# A minibinder for a Roseobacteraceae acyltransferase, edit by edit

The target is an acyltransferase from Roseobacteraceae, possibly a single domain of it: MTLGAGSQISPTTSFANPERITAGRGLHLGAESTLWAGPAFGAIHIGNDVLMGPSVLVTAANYRFNDGQPVTSQAMDEADVVIGDDVWLGARALVMPGVTIGDGAIIAAGAVVTKDIPAFAIAAGVPAKVVGERRLESA

The starting design is an 81-residue minibinder: LNAEITMSEELFNEFVARAFEIAAEPPESPELPEVELELKVRFLGGTPGNFRMQMKLSARQIAKLERLLEETAREAEAEQQ

Backbone model:
Amino acid sequence: MTLGAGSQISPTTSFANPERITAGRGLHLGAESTLWAGPAFGAIHIGNDVLMGPSVLVTAANYRFNDGQPVTSQAMDEADVVIGDDVWLGARALVMPGVTIGDGAIIAAGAVVTKDIPAFAIAAGVPAKVVGERRLESA
Amino acid sequence: LNAEITMSEELFNEFVARAFEIAAEPPESPELPEVELELKVRFLGGTPGNFRMQMKLSARQIAKLERLLEETAREAEAEQQ
Repeated sequence: MTLGAGSQISPTTSFANPERITAGRGLHLGAESTLWAGPAFGAIHIGNDVLMGPSVLVTAANYRFNDGQPVTSQAMDEADVVIGDDVWLGARALVMPGVTIGDGAIIAAGAVVTKDIPAFAIAAGVPAKVVGERRLESA
Repeated sequence: LNAEITMSEELFNEFVARAFEIAAEPPESPELPEVELELKVRFLGGTPGNFRMQMKLSARQIAKLERLLEETAREAEAEQQ
């Protein structure tokens, strides 16, 4: 994992396959949060100034379940997760493989993100839906 | 790999950065056993935590990670003087 300057990693965090994880400067990774890159190729790319609240899970891999075998014997599907700059993931948010979260987006606590979130959107719920827009004020 | 270390936030952040660098090194062989690192961290005056990494590492990477843990434990003892 590459990790930019000024980042703060809670001591209660968990990482799988960190060689496929990148983060820019100023990542704040809250207590009990988890970054699971894929075992083969699924990557997690995180921009600058991202805040992850407690108990966030980001995964670039999921098990398959329809190949006719017990689920513990099935292979994984892997797809990259991309999180832009200045994103806030609220406590207990879950980000699924293949999702892109645009710059400046806000993910509400407890949201399950299964599809891309536009830049500066506010998304909430299970599954997450856009419910508003982040307002940028002039200095 | 398991350890329990009382240390400063600064030392913990240094350990994490160096552990990630080791994990990112190109392996010298195709045989990469699964490795789980569990570090029980206690900050001075703080609540203990469990830091975990799960990865596939070569024998050289495992040896480097083991040395990093030993060095970190020694530095942590020095911090408590």

The site lies near the target's N-terminus. It comprises the strand residues Thr12 to Ala16 and Ile21, together with loop residues Met1 to Leu3, Ser7 to Pro11, Asn17 to Glu19 and Pro39. All structures and outcomes here are computed, by modelling each interface and scoring it, and none is measured. The starting design, which the model cannot place reliably on the target, is the initial running best.

## N13Q+F43M

This variant outperforms the starting design in silico and becomes the running best. The binder now settles into a defined position. Its Gln13, in helix 1, rests against the target's Gln8 and hydrogen-bonds to the backbone of Ile9, while its Met43, in strand 2, lies on the target's Pro11. Glutamine reaches further than asparagine, and flexible methionine can mould itself to a proline ring, but either edit or both could be responsible.

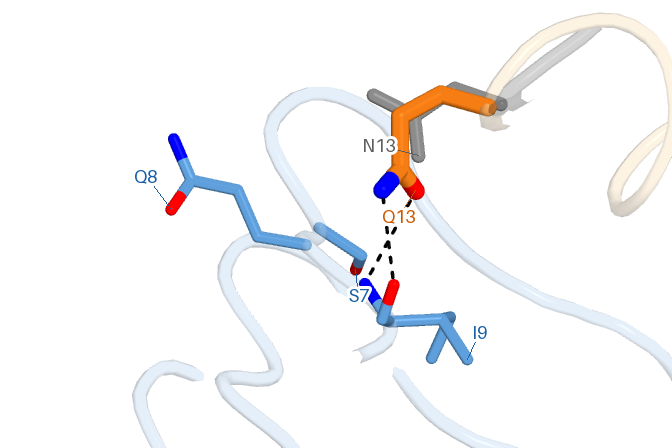
N13Q beside the target's Ser7, Gln8 and Ile9, with the old side chain gray, the new one orange and target residues blue. These views use one predicted model apiece and draw its polar contacts as dashes; only those that persist from model to model count as bonds in the text.

## A23R+M43W

Predicted affinity decreases sharply, and the binder no longer docks convincingly. In the running best, Ala23 of helix 1 just grazes the target's Pro18 and Glu19, and Met43 covers the target's Pro11. Both replacements are much larger, so crowding at either position is plausible, even though arginine could in principle pair with Glu19.

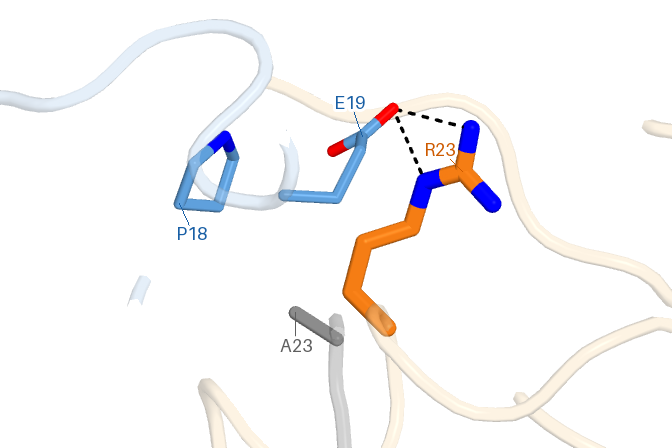
A23R with the target's Pro18 and Glu19.

## E9K

With E9K the design is expected to be a stronger binder, and the edit is carried forward. The binder's Glu9, in helix 1, only brushes the target's Ile9, whereas Lys9 forms a hydrogen bond to the target's Gln8. The long lysine side chain ends in a donor that suits an amide oxygen, which may explain the gain.

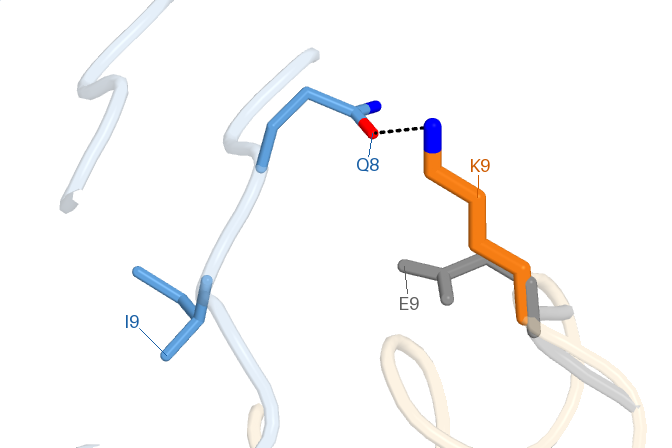
E9K with the target's Gln8 and Ile9.

## G45D

The variant is about level with the running best by the score, and the edit is not kept. Position 45 sits in a binder loop, where neither glycine nor aspartate makes lasting contact with the target. The backbone of the binder's Asn50 gains a hydrogen bond to the target's Thr12, with no evident benefit.

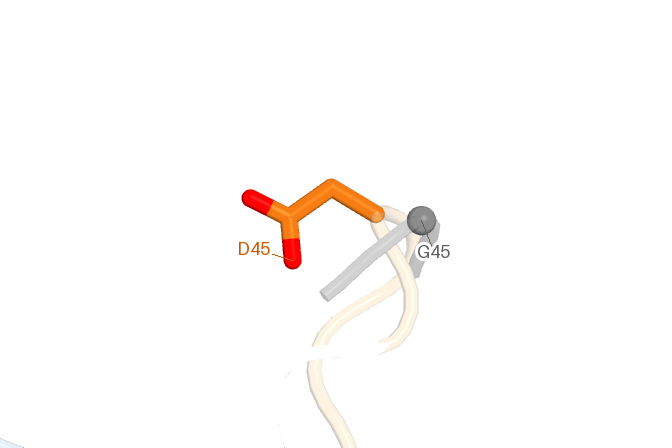
G45D, with no target residue near enough to be drawn.

## E21L+M43F

This pair underperforms the running best in silico. In helix 1, Glu21 makes glancing contact with the target's Met1, and Leu21 is similarly peripheral to Met1 and Thr2. The restored Phe43 lies on the target's Pro11 as methionine does, so a defined pose does not require Met43. The backbone hydrogen bond between the binder's Phe20 and the target's Met1 disappears, but the decline cannot be assigned to one edit.

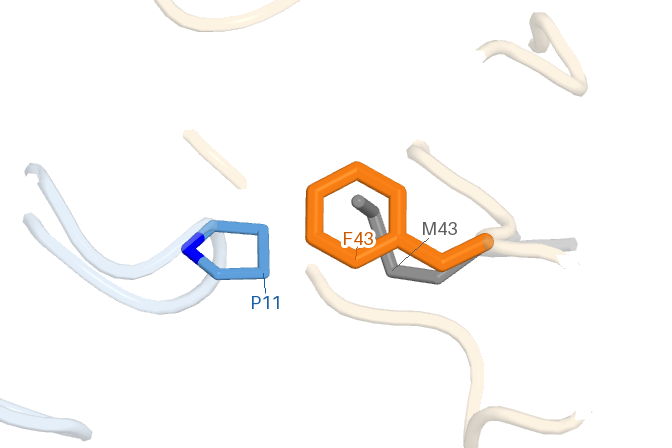
M43F with the target's Pro11.

## F12M+F51L

The variant is far inferior by the score, and its placement becomes uncertain. Before the edits, Phe12 in helix 1 sits against the target's Ser10 and Pro11. Phe51, in strand 3, shares a backbone hydrogen bond with the target's Pro11 and leans on its Phe15. Flat aromatic rings suit both proline and phenylalanine, and the aliphatic replacements may cover them less well, though the separate costs are unknown.

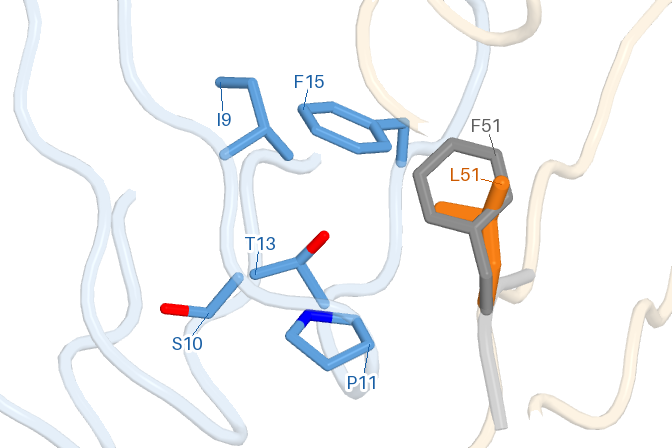
F51L with the target's Ile9, Ser10, Pro11, Thr13 and Phe15.

## A24G

Predicted affinity falls steeply with A24G. Alanine and glycine at this helix 1 position both only skim the target's Met1 and Glu19, so the contacts do not explain the loss. Glycine's poor helix propensity is a possible cause.

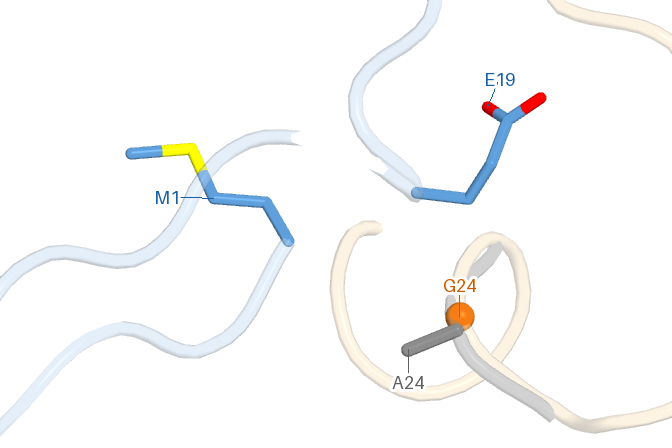
A24G with the target's Met1 and Glu19.

## F20Y

The tyrosine variant is expected to be a much weaker binder, and the model finds no reliable pose for it. Phe20, in helix 1, nestles among the target's Met1, Leu3, Phe15 and Pro18, and its backbone hydrogen-bonds to that of Met1. Tyrosine adds only a hydroxyl, which suggests that this nonpolar patch offers either no room or no partner for it.

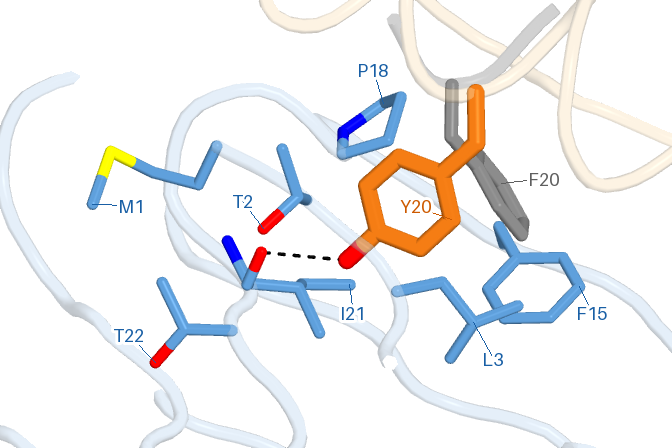
F20Y with target residues including Met1, Leu3, Phe15, Pro18 and Ile21.

## Q13L

Q13L lowers predicted affinity. The binder's Gln13 lies against the target's Gln8 and Ile9 and hydrogen-bonds to the Ile9 backbone, while leucine, lacking the amide, keeps only the packing on Ile9. Other contacts go too: binder Val16 with target Ile9, binder Met53 with target Phe15, and the backbone bond from binder Phe20 to target Met1. The glutamine may therefore help seat the whole helix.

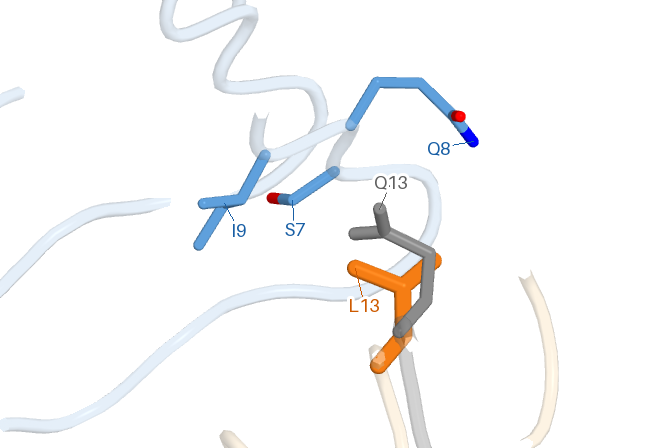
Q13L with the target's Ser7, Gln8 and Ile9.

## F20L+A23Y

Together these helix 1 edits underperform by a wide margin in silico, leaving the binder without a dependable position. Leucine removes the ring that meets the target's Met1, Leu3, Phe15 and Pro18, while tyrosine adds a large one where Ala23 lightly touches the target's Pro18 and Glu19. Underfilling the first site and overfilling the second are both possible.

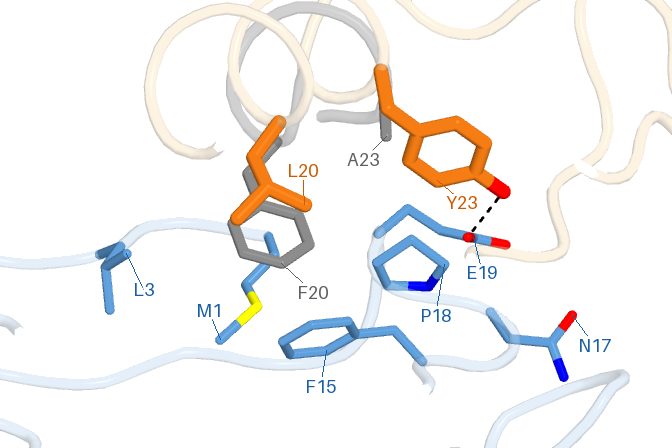
F20L+A23Y with target residues including Leu3, Phe15, Pro18 and Glu19.

## F20M+Q54R

This variant is inferior to the running best by the score. The binder's Met20 keeps phenylalanine's backbone bond to the target's Met1 and its packing on Met1, Phe15 and Pro18, but misses Leu3. In strand 3, Arg54 preserves the backbone bonds that Gln54 makes to the target's Phe15 and Asn17, and adds contact with Ala16. A less complete fit at position 20 could explain the decline, although the arginine may also contribute.

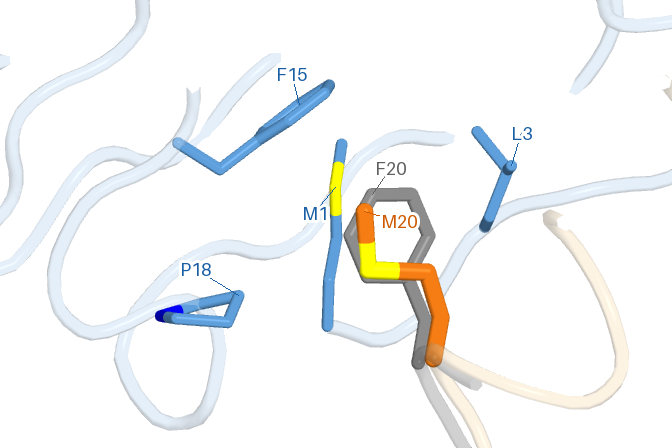
F20M with the target's Met1, Leu3, Phe15 and Pro18.

## G49F

A large drop in predicted affinity follows G49F, along with the loss of a well-defined pose. The binder's Gly49, in strand 3, passes close to the target's Pro11 and Thr12 with little contact. A phenyl ring may not fit there, or the chain may need a backbone conformation that glycine adopts more readily.

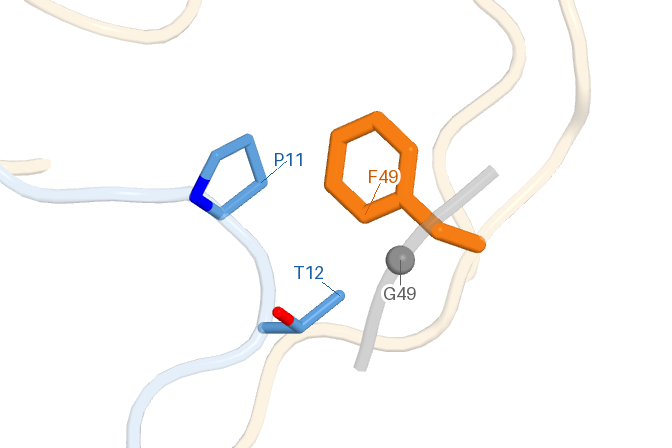
G49F with the target's Pro11 and Thr12.

## F20L

On its own, F20L is expected to give a weaker binder. Leu20 retains the backbone bond to the target's Met1 and touches the same Met1, Leu3, Phe15 and Pro18, though presumably less fully than a ring. The binder's Phe12 picks up the target's Ile9, while its Met53 loses the target's Pro18. Because this setback is milder than that of F20L+A23Y and the pose survives, Tyr23 appears to carry its own cost.

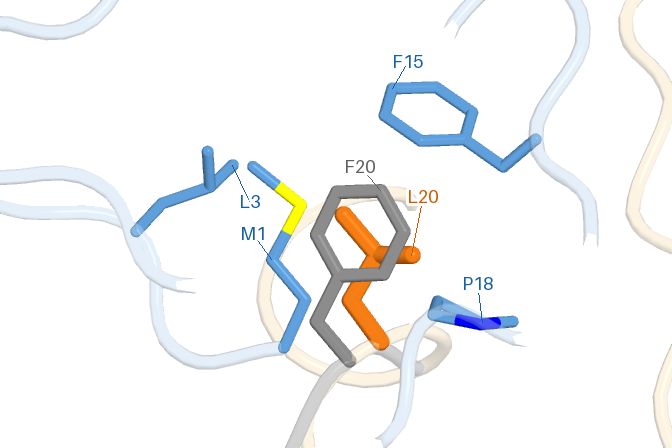
F20L with the target's Met1, Leu3, Phe15 and Pro18.

## N50I+F51H

These strand 3 edits heavily underperform in silico. Ile50, like Asn50, has only marginal contact with the target's Pro11, Thr12 and Thr13. His51 keeps the backbone bond to the target's Pro11 and the packing on Phe15, and adds hydrogen bonds to the backbone and side chain of Thr13. Elsewhere, binder Phe12 gains target Ile9 and binder Met53 loses target Pro18. These contacts hardly explain so large a fall. Burying a polar ring may be costly, or isoleucine may suit the local backbone poorly.

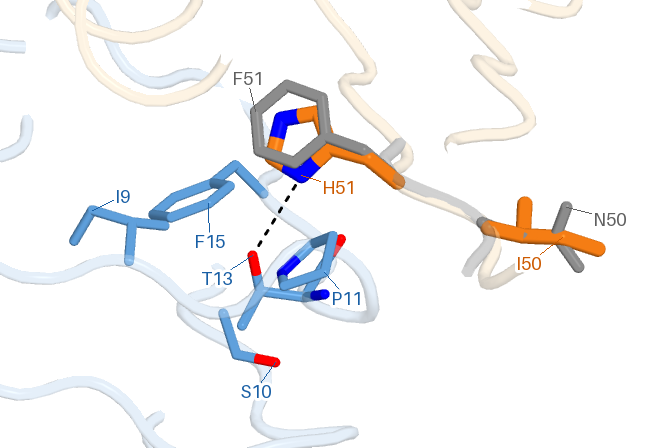
N50I+F51H with target residues including Pro11, Thr13 and Phe15.

## E21D+G45D

Predicted affinity increases, and both edits join the running best. Where Glu21 only brushes the target's Met1, the shorter Asp21 hydrogen-bonds to the backbone and side chain of the target's Thr2. The binder's Phe20 gives up its packing and backbone bond with Met1 and gains the target's Thr2 and Ile21, while binder Ala23 settles onto target Pro18. Asp45 still has no stable contact, and G45D alone is neutral, so E21D is the likely source of the gain.

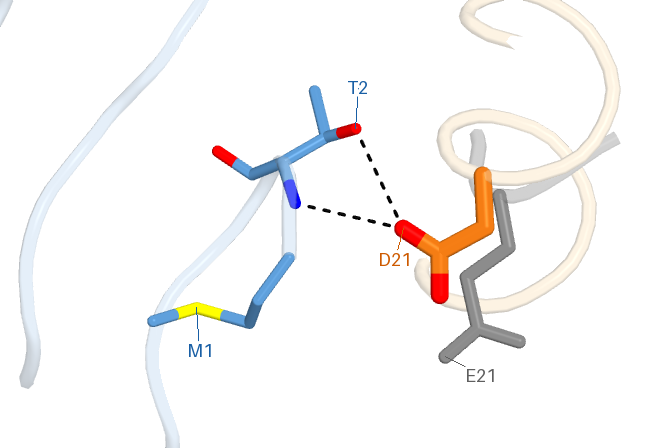
E21D with the target's Met1 and Thr2.

## V16F

By the score, V16F is far inferior to the running best. Val16, in helix 1, rests on the target's Ile9, and phenylalanine extends to its Leu3 and Phe15 as well. Binder Phe12 also gains target Ile9, and binder Ala24 gains target Thr2, but Asp21 loses its bond to the Thr2 backbone. The ring may overfill the space between helix and target, at a cost that the extra packing does not repay.

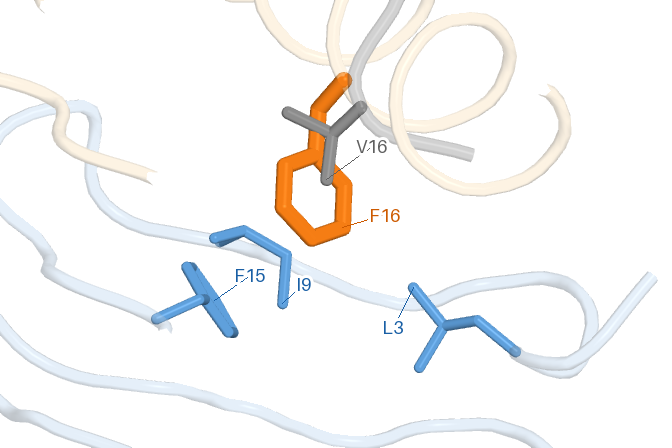
V16F with the target's Leu3, Ile9 and Phe15.

## M55Y

This variant is expected to be a far weaker binder, and it cannot be positioned with confidence. Met55, in strand 3, lies against the target's Pro18. Tyrosine often stacks well on proline, but here its rigid, hydroxyl-tipped ring may be unable to follow the path that methionine takes.

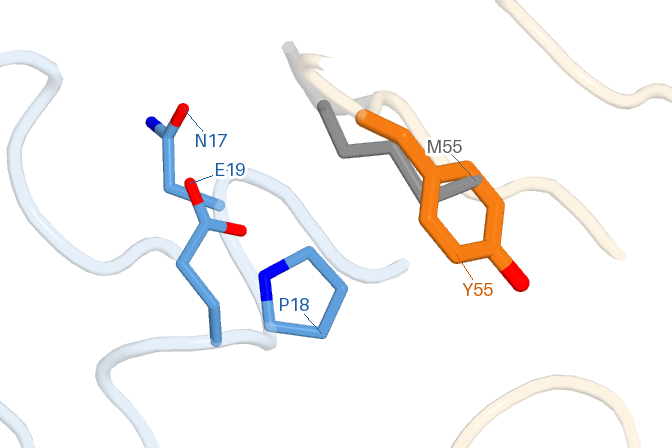
M55Y with the target's Asn17, Pro18 and Glu19.

## F20Y+M53L

Predicted affinity decreases greatly, and no convincing pose remains. In the running best, Phe20 contacts the target's Thr2, Leu3, Phe15, Pro18 and Ile21, and Met53 of strand 3 shares Phe15 and Pro18 with it. F20Y alone has the same outcome on the earlier design, so the hydroxyl could account for this result, and the effect of Leu53 stays unknown.

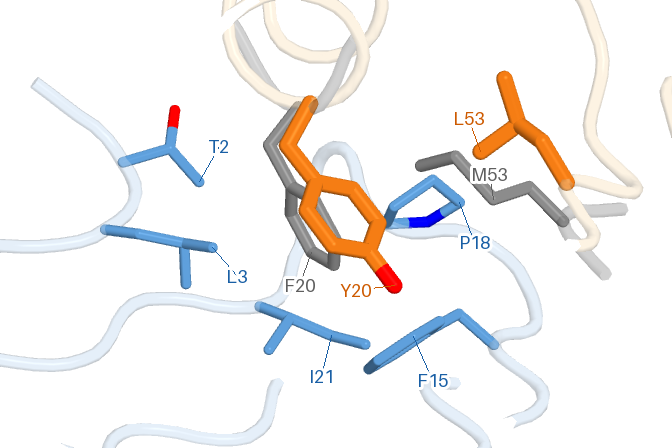
F20Y+M53L laid onto the earlier design's pose, with the target's Thr2, Leu3, Phe15, Pro18 and Ile21.

## A24G with Asp21 and Asp45 in place

On this background A24G underperforms in silico, though less severely than before. The binder's Ala24 grazes the target's Thr2 and Glu19, whereas Gly24 grazes Met1 and Glu19. Binder Phe20 returns to the target's Met1, regaining packing and the backbone bond but losing Thr2 and Ile21, and Asp21 loses its bond to the Thr2 backbone. Both A24G results are consistent with alanine steadying this part of helix 1.

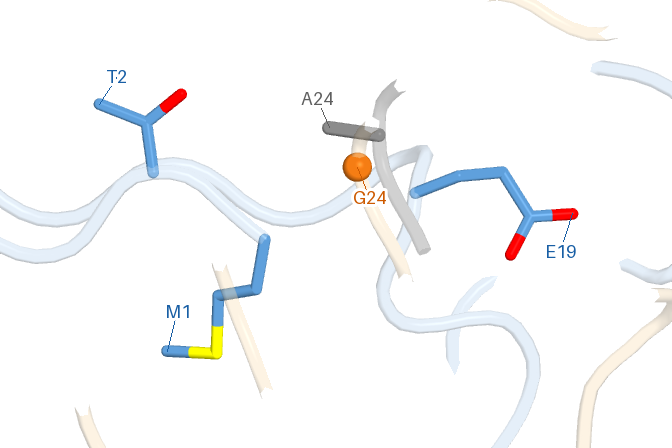
A24G with the target's Met1, Thr2 and Glu19.

## The resulting design

The overall best carries E9K+N13Q+E21D+G45D+F43M. It far outperforms the starting design in silico and has a confidently modelled interface.

Its sequence is: LNAEITMSKELFQEFVARAFDIAAEPPESPELPEVELELKVRMLDGTPGNFRMQMKLSARQIAKLERLLEETAREAEAEQQ

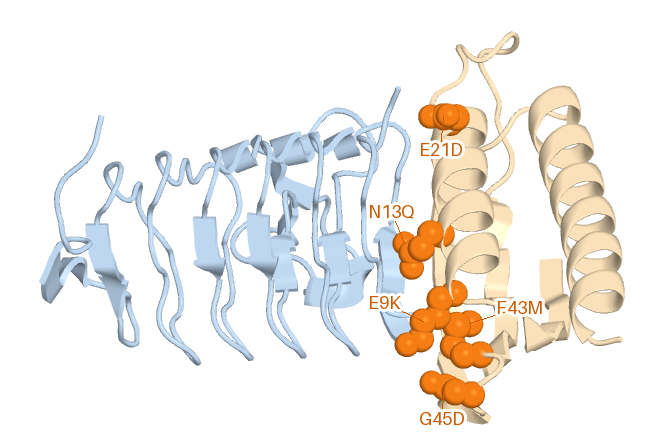
The whole final complex, with the target pale blue, the binder pale orange and the side chains that differ from the start shown as orange spheres.

## What this target wants from a binder

The predictions favor a binder strand laid along the target's own, with a helix covering the adjoining nonpolar surface. Binder residues 50 to 54 make backbone hydrogen bonds along the target's Pro11 to Asn17. Around this pairing, the binder's Phe12, Val41 and Met43 enclose the target's Pro11, its Phe51 and Met53 cover Phe15, and its Ala23, Met53 and Met55 meet Pro18.

Binder position 20 is the centre of the helix contact, and phenylalanine is preferred there: leucine is predicted to be weaker and tyrosine much weaker. Binder positions 16, 23 and 49 appear to need small side chains, position 24 favors alanine over glycine, and position 55 favors methionine over tyrosine. The phenylalanines at 12 and 51 are worth keeping, although they are only tested in paired edits.

At the rim, the predictions favor polar side chains of the right reach: glutamine at binder position 13 for the target's Ile9 backbone, and aspartate at 21 for the target's Thr2. Lysine at binder position 9 also helps, although its bond to the target's Gln8 is not among the final contacts. Loop position 45 appears indifferent to glycine or aspartate.

The changes to avoid are added bulk at the close-fitting positions, a hydroxyl on the ring at 20, and glycine at 24. Extra contact is not enough by itself, since V16F and N50I+F51H both add interactions and are both expected to bind far more weakly.